# A nanobody against the sporulation protein YabP

The starting design is a nanobody that sits against strands of YabP, a sporulation protein from Eubacteriales.

Target sequence: MVDPKITNEAKASHNLILNNRKKADMTGVTDVDNFNEDYILLHTELGYMEIRGSSLRIVKLDVENKKLSVEGEIAAIIYDDKSAKKATKGFWGK

Starting nanobody: QVQLVESGGGLVQPGGSLRLSCVDSRSGVTYVLINWYRQAPGKERELVAALVFDRRTNYADSVKGRFTISRDNAKNTVYLQMRDLKPEDTAVYYCNLVARSTGEPTPWGQGTQVTVSS

The two are predicted to dock like this:
Amino acid sequence: MVDPKITNEAKASHNLILNNRKKADMTGVTDVDNFNEDYILLHTELGYMEIRGSSLRIVKLDVENKKLSVEGEIAAIIYDDKSAKKATKGFWGK
Amino acid sequence: QVQLVESGGGLVQPGGSLRLSCVDSRSGVTYVLINWYRQAPGKERELVAALVFDRRTNYADSVKGRFTISRDNAKNTVYLQMRDLKPEDTAVYYCNLVARSTGEPTPWGQGTQVTVSS
């Protein structure tokens, strides 16, 4: 995080920090689509994303600042490139 | 000042039921995330149930169909209804809440002991 004062349109709207594959701290998260201990499906300002792993859980959720944190054993973080323009598409098999 | 108190645990026979409560001392709090965890002796704390935005729930596979998260906003209380309890459910149970105003989880409480034995 660089500056707490953010203009509407000057900054990147989604960032992710992955710590030891056990914690992911994210900005620019706009919705939680579905989740369980094996995967978490999120809407971000850069499109739909999926976190895959085991023992996954959402531990922080700041709606006003669009922040979300996940803990668990993180195996993969996957973005849907097609959804970057249309954030309403489901990910494979849905 | 945030103080969470878990209660409702006890000794119960296999197949029995308990309803755990989690009381927040604050009034008028809107929760965006409600998590229930448990910790058995010698094991790490594990998530057993989660509720996001009062509409999306998930349960650990080991408790799915037997446990239910709910809340009573008038009493500022969160519940975990446990049915068909098994010896494997023996643990200290903790709630952890995230208020809309803070986005951060509450500090851990002391938890409430659930013991399932014949």

Numbering runs sequentially along each chain, without an antibody numbering scheme. None of these binders has been made or tested, and all structures and binding effects are predictions.

The binder's CDR2 lies along the target's D31 to N36, while CDR1 and CDR3 meet the target's I58 to V63. Each trial mutates the best binder so far, called the reference, and is compared with it.

## CDR2 and CDR3 along the strands

Q: The binder's N58 rests on the target's F35 and N36, and its P105 only grazes the target's V59 and K60. Is N58L+P105I predicted to bind worse than the starting design?

A: No, better, and it becomes the reference. The pose shifts, L58 lies against the target's N34 and F35, and I105 meets the target's V59 with both its side chain and a backbone hydrogen bond. Leucine suits an aromatic neighbour, and replacing proline frees a backbone NH for pairing with a strand. Either mutation could explain the gain.

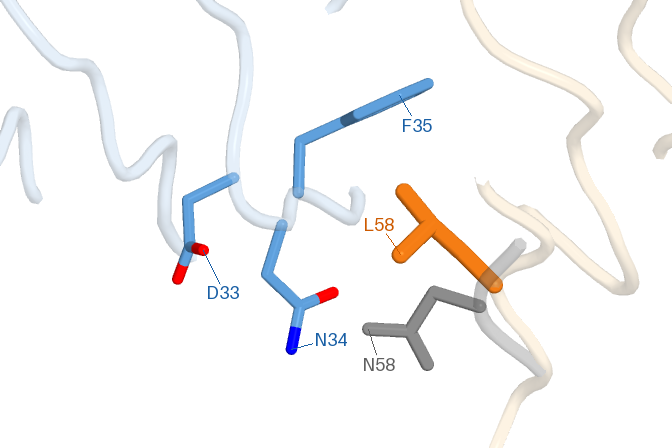
N58L near the target's D33, N34 and F35, with the old binder laid onto the new pose; close-ups show old side chains in gray, new ones in orange and target residues in blue. Only one of the repeated predictions is pictured each time, with dashes for its possible hydrogen bonds; the description keeps to bonds found in a majority of the models.

Q: The binder's G103 makes a backbone hydrogen bond with the target's L61. Does G103N weaken or strengthen predicted binding?

A: It strengthens it and is carried forward. N103 keeps that bond, leans on the target's K60 and D62, and hydrogen-bonds to D62. A side chain here probably uses surface that glycine leaves uncovered, outweighing lost salt bridges such as the one from the binder's E104 to the target's K60.

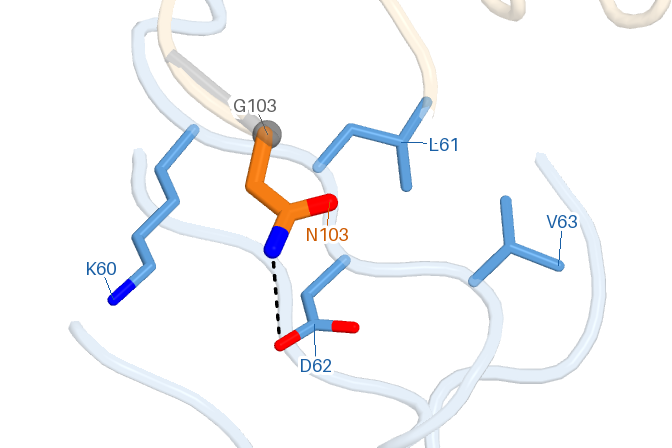
G103N beside the target's K60, L61, D62 and V63.

Q: The binder's F53 touches the target's D31, L61 and V63, while its V98 hardly reaches L61. Should F53V+V98I go into affinity maturation?

A: Yes, it is predicted to improve binding and becomes the reference. V53 has no lasting contact, but I98 settles against the target's K60 and L61. Isoleucine's extra carbon may fill a gap, or losing the ring may ease crowding; the pair cannot tell us which.

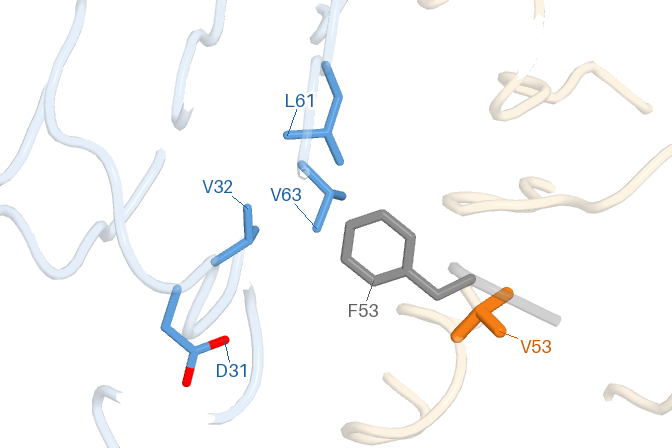
F53V with the target's D31, V32, L61 and V63.

## Around the target's F35 and V59

Q: The binder's N35 just brushes the target's F35. Does N35Y leave predicted affinity intact?

A: No, it drops sharply. Y35 lies against the target's F35 and hydrogen-bonds to the backbone of the target's I58, so the contacts do not explain the loss. A large ring may be hard to accommodate here.

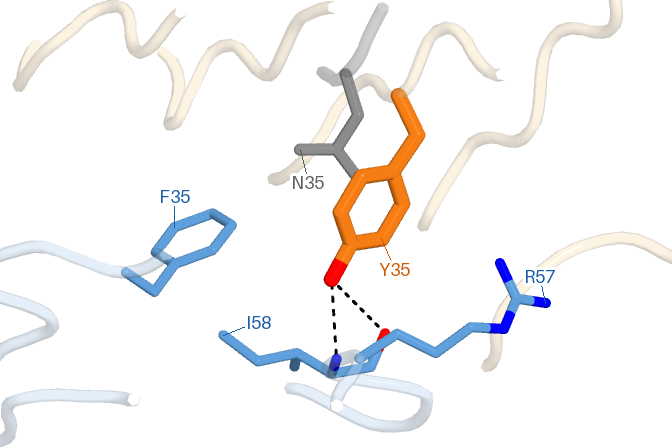
N35Y with the target's F35, R57 and I58.

Q: The binder's L58 covers the target's N34 and F35, and its E104 rests on the target's K60. Does L58G+E104V hold the target more tightly?

A: Seemingly not; its modelled grip loosens greatly. G58 only skims the target's F91 and W92, and V104 scarcely reaches the target's V59 and K60. Losing the cover over F35 or the acid beside a lysine could each be costly.

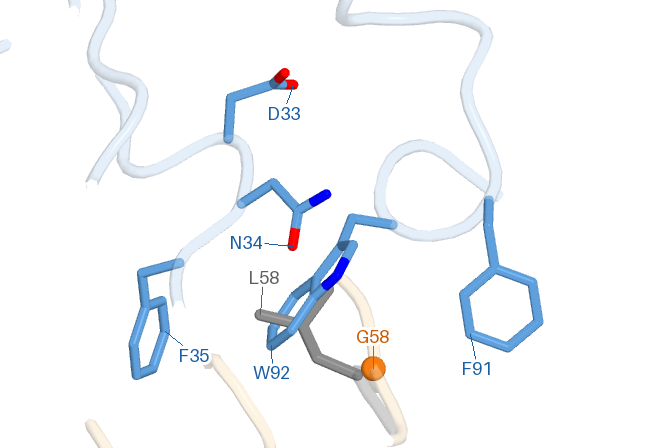
L58G with the target's D33, N34, F35, F91 and W92.

Q: The binder's I105 touches the target's V59 and pairs with its backbone. Would ordering I105L give us a better binder?

A: No, the prediction is an equivalent one, so I105 stays. L105 keeps both interactions, which suggests that the branching of the side chain matters little.

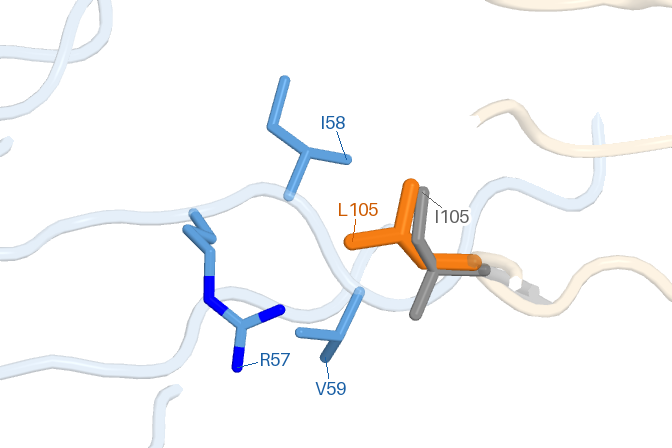
I105L beside the target's R57, I58 and V59.

Q: The binder's R55 lies at the fringe of the target's D31 and W92, and its L58 covers the target's N34 and F35. Is R55G+L58A predicted to bind worse than the reference?

A: Yes, far worse. G55 makes no regular contact, and A58 only brushes the target's N34. Alanine is probably too short to cover F35, though removing the arginine or loosening the loop with glycine may contribute.

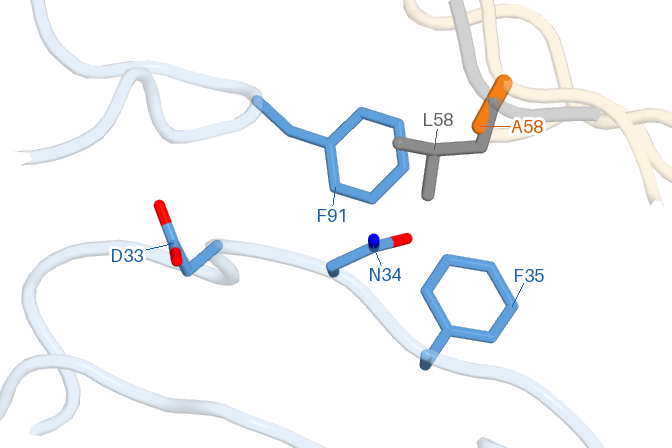
L58A with the target's D33, N34, F35 and F91.

Q: The binder's L33 touches the target's F35 and I58. Does L33G weaken or strengthen predicted binding?

A: It weakens it severely. The binder adopts a different pose, with G33 just grazing the target's V63. Leucine bridges hydrophobic residues from separate stretches of the target, so it likely helps fix the binder's orientation.

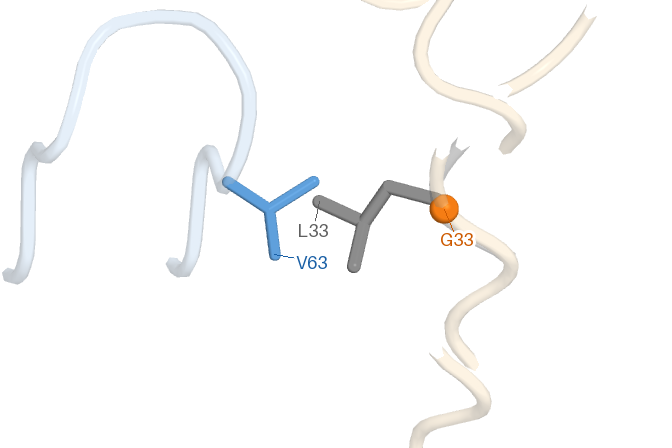
L33G near the target's V63, with the old binder laid onto the new pose.

## CDR3 and the target's K60 to E64

Q: The binder's N103 touches the target's L61 and D62, hydrogen-bonding to the backbone of L61 and to D62. Should N103Q go into affinity maturation?

A: It is optional, since predicted binding is about the same, and the reference keeps N103. Q103 retains both bonds and lies against the target's K60 and D62. The longer amide apparently does the same job.

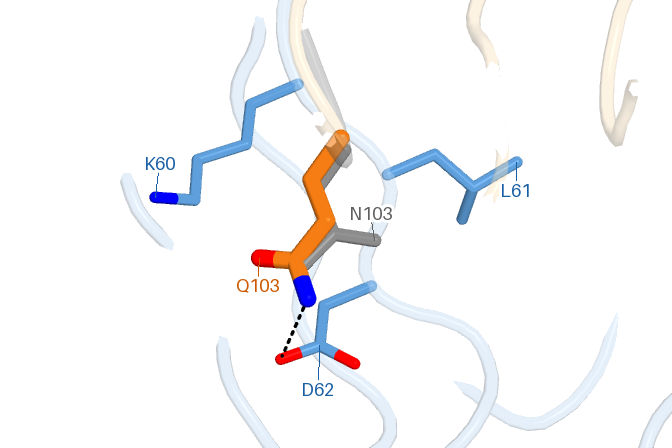
N103Q beside the target's K60, L61 and D62.

Q: The binder's L58 meets the target's N34 and F35, and its N103 bonds to the target's L61 and D62. Does L58Y+N103F leave predicted affinity intact?

A: No, it falls steeply. Y58 contacts the target's N36 instead of N34 and F35. F103 keeps the backbone bond but puts a nonpolar ring against the target's charged K60 and D62, with no hydrogen bond to D62. Either ring could be the poor fit.

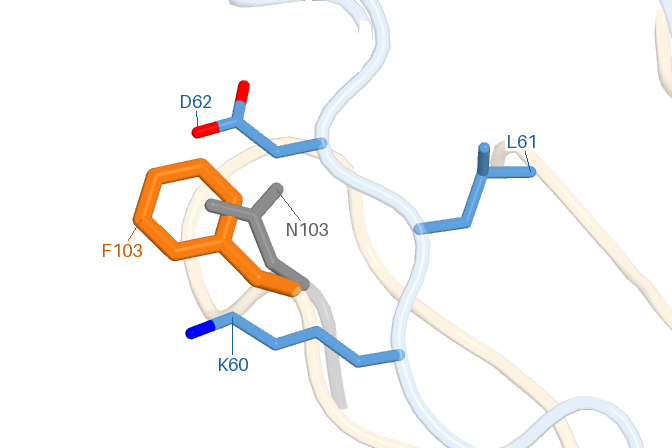
N103F with the target's K60, L61 and D62.

Q: The binder's R100 forms a salt bridge with the target's E64. Does R100Y hold the target more tightly?

A: Seemingly not; the computed grip is much looser. Y100 finds no stable partner, the pose shifts, and the binder's R56 loses contacts with the target's V32 and D33. A long, positive side chain probably helps anchor this acidic edge, which tyrosine cannot do in the same way.

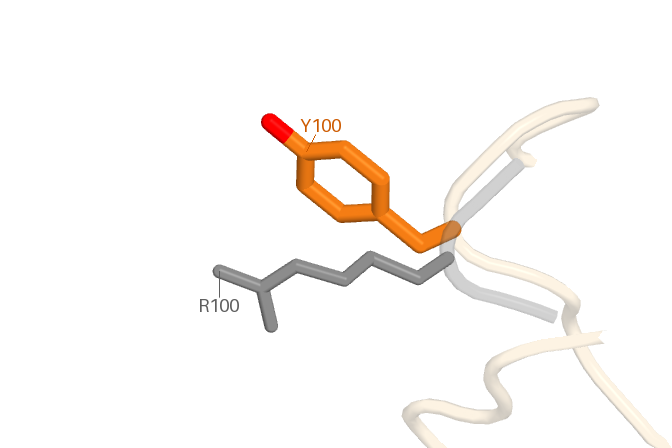
R100Y, with the old binder laid onto the new pose and no target residue near enough to be drawn.

Q: The binder's L33 spans the target's F35 and I58, and its I98 sits on the target's K60 and L61. Would ordering L33V+I98M give us a better binder?

A: No, a much worse one is predicted. In a different pose, V33 touches the target's V63 and M98 hardly reaches the target's D62. Both remain hydrophobic, so length and shape seem to matter. Shortening position 33 again accompanies a new pose, though I98M may share the blame.

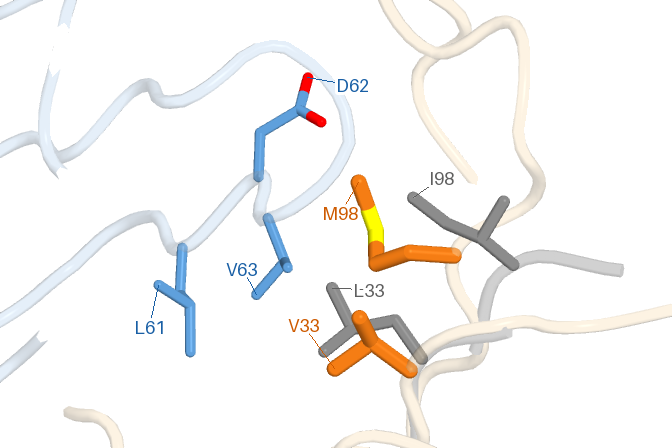
L33V+I98M near the target's L61, D62 and V63, with the old binder laid onto the new pose.

## CDR2 and the target's D31 to F35

Q: The binder's R56 forms a salt bridge with the target's D31, hydrogen-bonds to the target's V32 backbone and rests on its D33. The binder's L58 covers the target's N34 and F35. Is R56K+L58G predicted to bind worse than the reference?

A: Yes, it is worse. The pose shifts, and K56 bonds to the target's D33 through both charge and backbone while touching its W92. G58 only skims the target's F91 and W92, though other binder residues gain contacts there. These apparently fail to replace what arginine and leucine provide together.

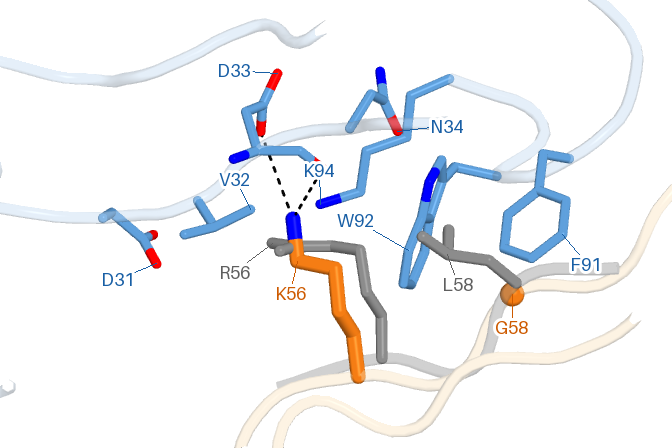
R56K+L58G with the target's D31, V32, D33, N34, F91, W92 and K94.

Q: Consider the binder's R56 alone, with its contacts along the target's D31, V32 and D33. Does R56F weaken or strengthen predicted binding?

A: It weakens it. F56 lies against the target's V32 and D33 but offers neither the salt bridge nor the hydrogen bond. The binder's R100 also loses its bridge to the target's E64. This acidic patch likely prefers a positive hydrogen-bond donor to a ring.

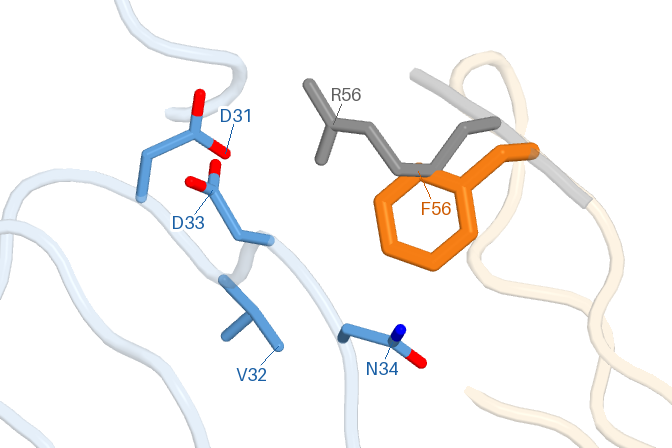
R56F beside the target's D31, V32, D33 and N34.

Q: The binder's A50 touches the target's F35, and its N103 bonds to the target's L61 and D62. Should A50Y+N103M go into affinity maturation?

A: No, it is predicted to undermine binding badly. Y50 keeps contact with the target's F35 and hydrogen-bonds to its backbone and to N34, but the binder's L58 loses F35. M103 keeps the backbone bond to L61 and gives up the bond to D62. Tyrosine may crowd leucine aside, although methionine's share is unknown.

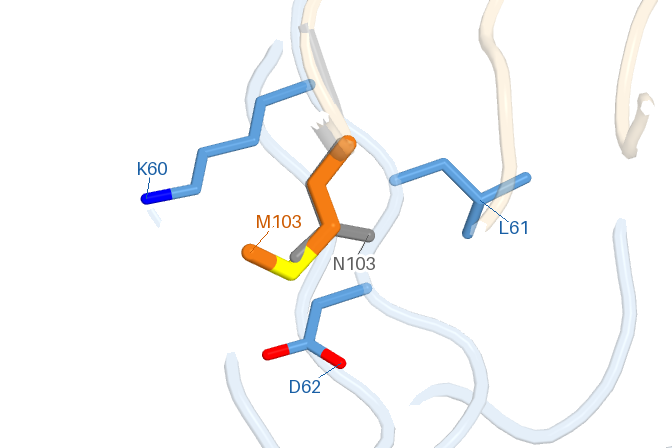
N103M with the target's K60, L61 and D62.

## CDR3 and CDR1 around the target's L61

Q: The binder's N103 hydrogen-bonds both to the target's L61 backbone and to its D62. Does N103S leave predicted affinity intact?

A: Yes, it is essentially unchanged, and N103 stays. S103 keeps the backbone bond and touches the target's K60 and D62 without hydrogen-bonding to D62. That bond therefore looks dispensable, and its loss alone is unlikely to explain the results for the pairs containing F103 or M103.

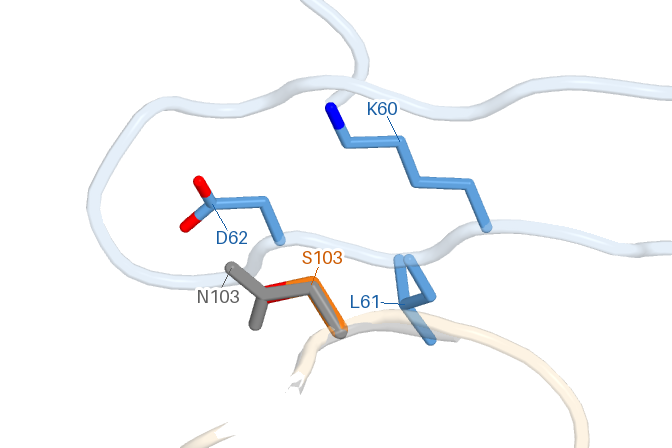
N103S beside the target's K60, L61 and D62.

Q: The binder's R100 pairs with the target's E64, and its N103 with the target's L61 and D62. Does R100N+N103I hold the target more tightly?

A: Seemingly not; predicted binding is far weaker. No reliable pose emerges, so there are no new contacts to interpret. Losing the positive charge at 100 is a plausible cause, given R100Y, but isoleucine may also be at fault.

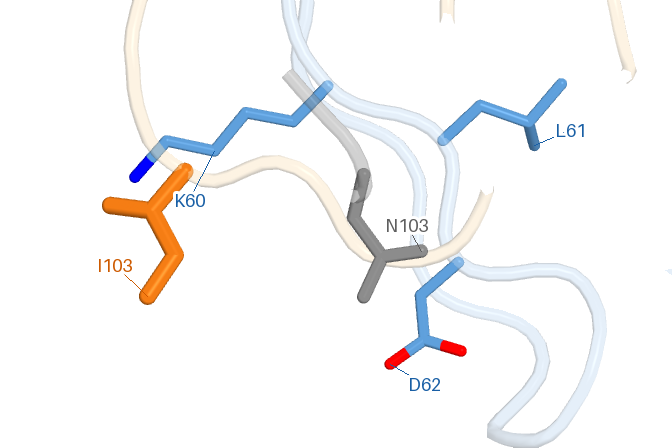
N103I near the target's K60, L61 and D62, with the variant laid onto the earlier design's pose.

Q: The binder's V32 lies against the target's L61 and V63. Would ordering V32N give us a better binder?

A: No, an equivalent one is expected, so V32 stays. N32 keeps both contacts and adds a hydrogen bond to the backbone of the target's L61. The bond may just offset the cost of placing a polar group against hydrophobic neighbours.

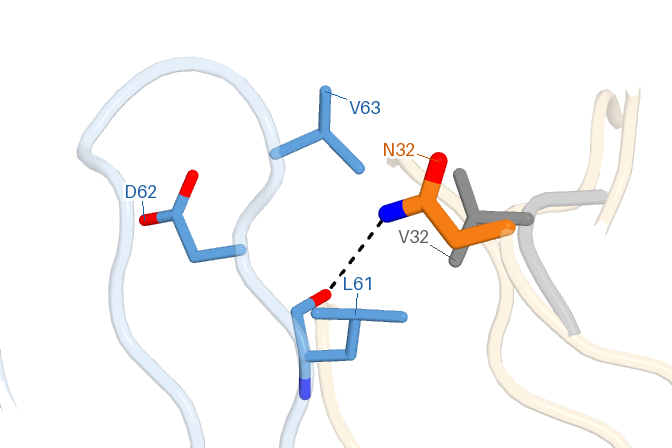
V32N with the target's L61, D62 and V63.

Q: The binder's N35 lightly brushes the target's F35, and its E104 rests on the target's K60. Is N35W+E104M predicted to bind worse than the reference?

A: Yes, much worse. W35 lies against the target's F35 and M104 still touches its K60, so the contacts offer little explanation. The result echoes N35Y and suggests that large rings fit poorly at 35, though the lost charge at 104 could also matter.

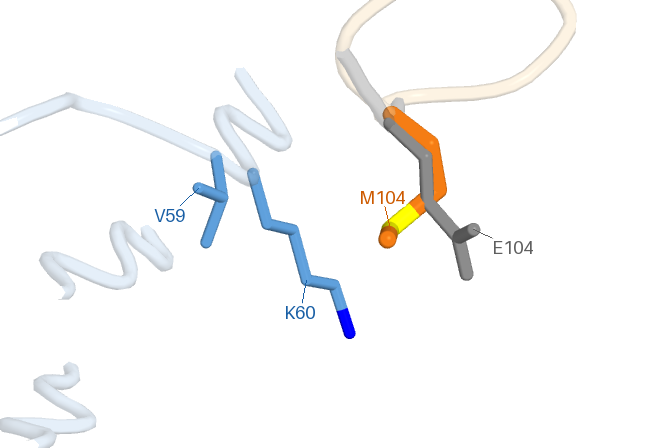
E104M beside the target's V59 and K60.

## The whole interface

The best design comes from the third trial and carries F53V+N58L+V98I+G103N+P105I. It is predicted to bind far better than the start, with a confidently modelled interface.

Final nanobody: QVQLVESGGGLVQPGGSLRLSCVDSRSGVTYVLINWYRQAPGKERELVAALVVDRRTLYADSVKGRFTISRDNAKNTVYLQMRDLKPEDTAVYYCNLIARSTNEITPWGQGTQVTVSS

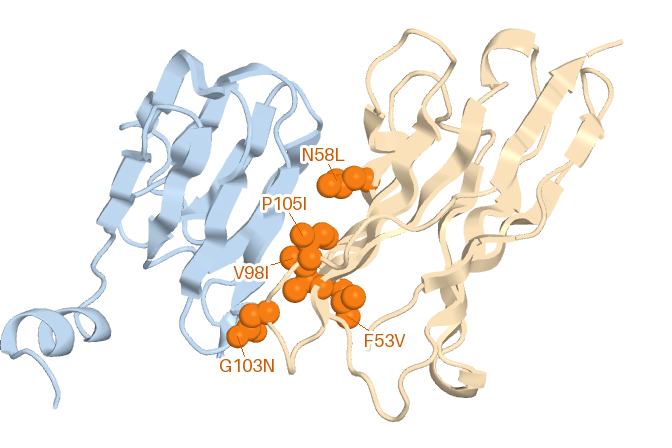
The final complex, with the target in pale blue, the binder in pale orange and side chains that differ from the start as orange spheres.

The predictions favor medium-sized hydrophobic side chains across the middle of the site: the binder's L33 against the target's F35 and I58, L58 against N34 and F35, and I98 against K60 and L61. Of these, only position 33 is tested alone. They also favor backbone pairing from binder positions 103 and 105 to the target's L61 and V59, with asparagine, glutamine or serine at 103 and isoleucine or leucine at 105. Binder position 32 accepts valine or asparagine.

At the acidic edges, the predictions favor arginines, with the binder's R56 facing the target's D31 and its R100 facing the target's E64. They argue against removing those charges, shrinking L33 or putting a large ring at binder position 35. On the weaker evidence of paired mutations, they also disfavor shrinking L58, placing tyrosine at 50 or 58, and making 103 or 104 hydrophobic.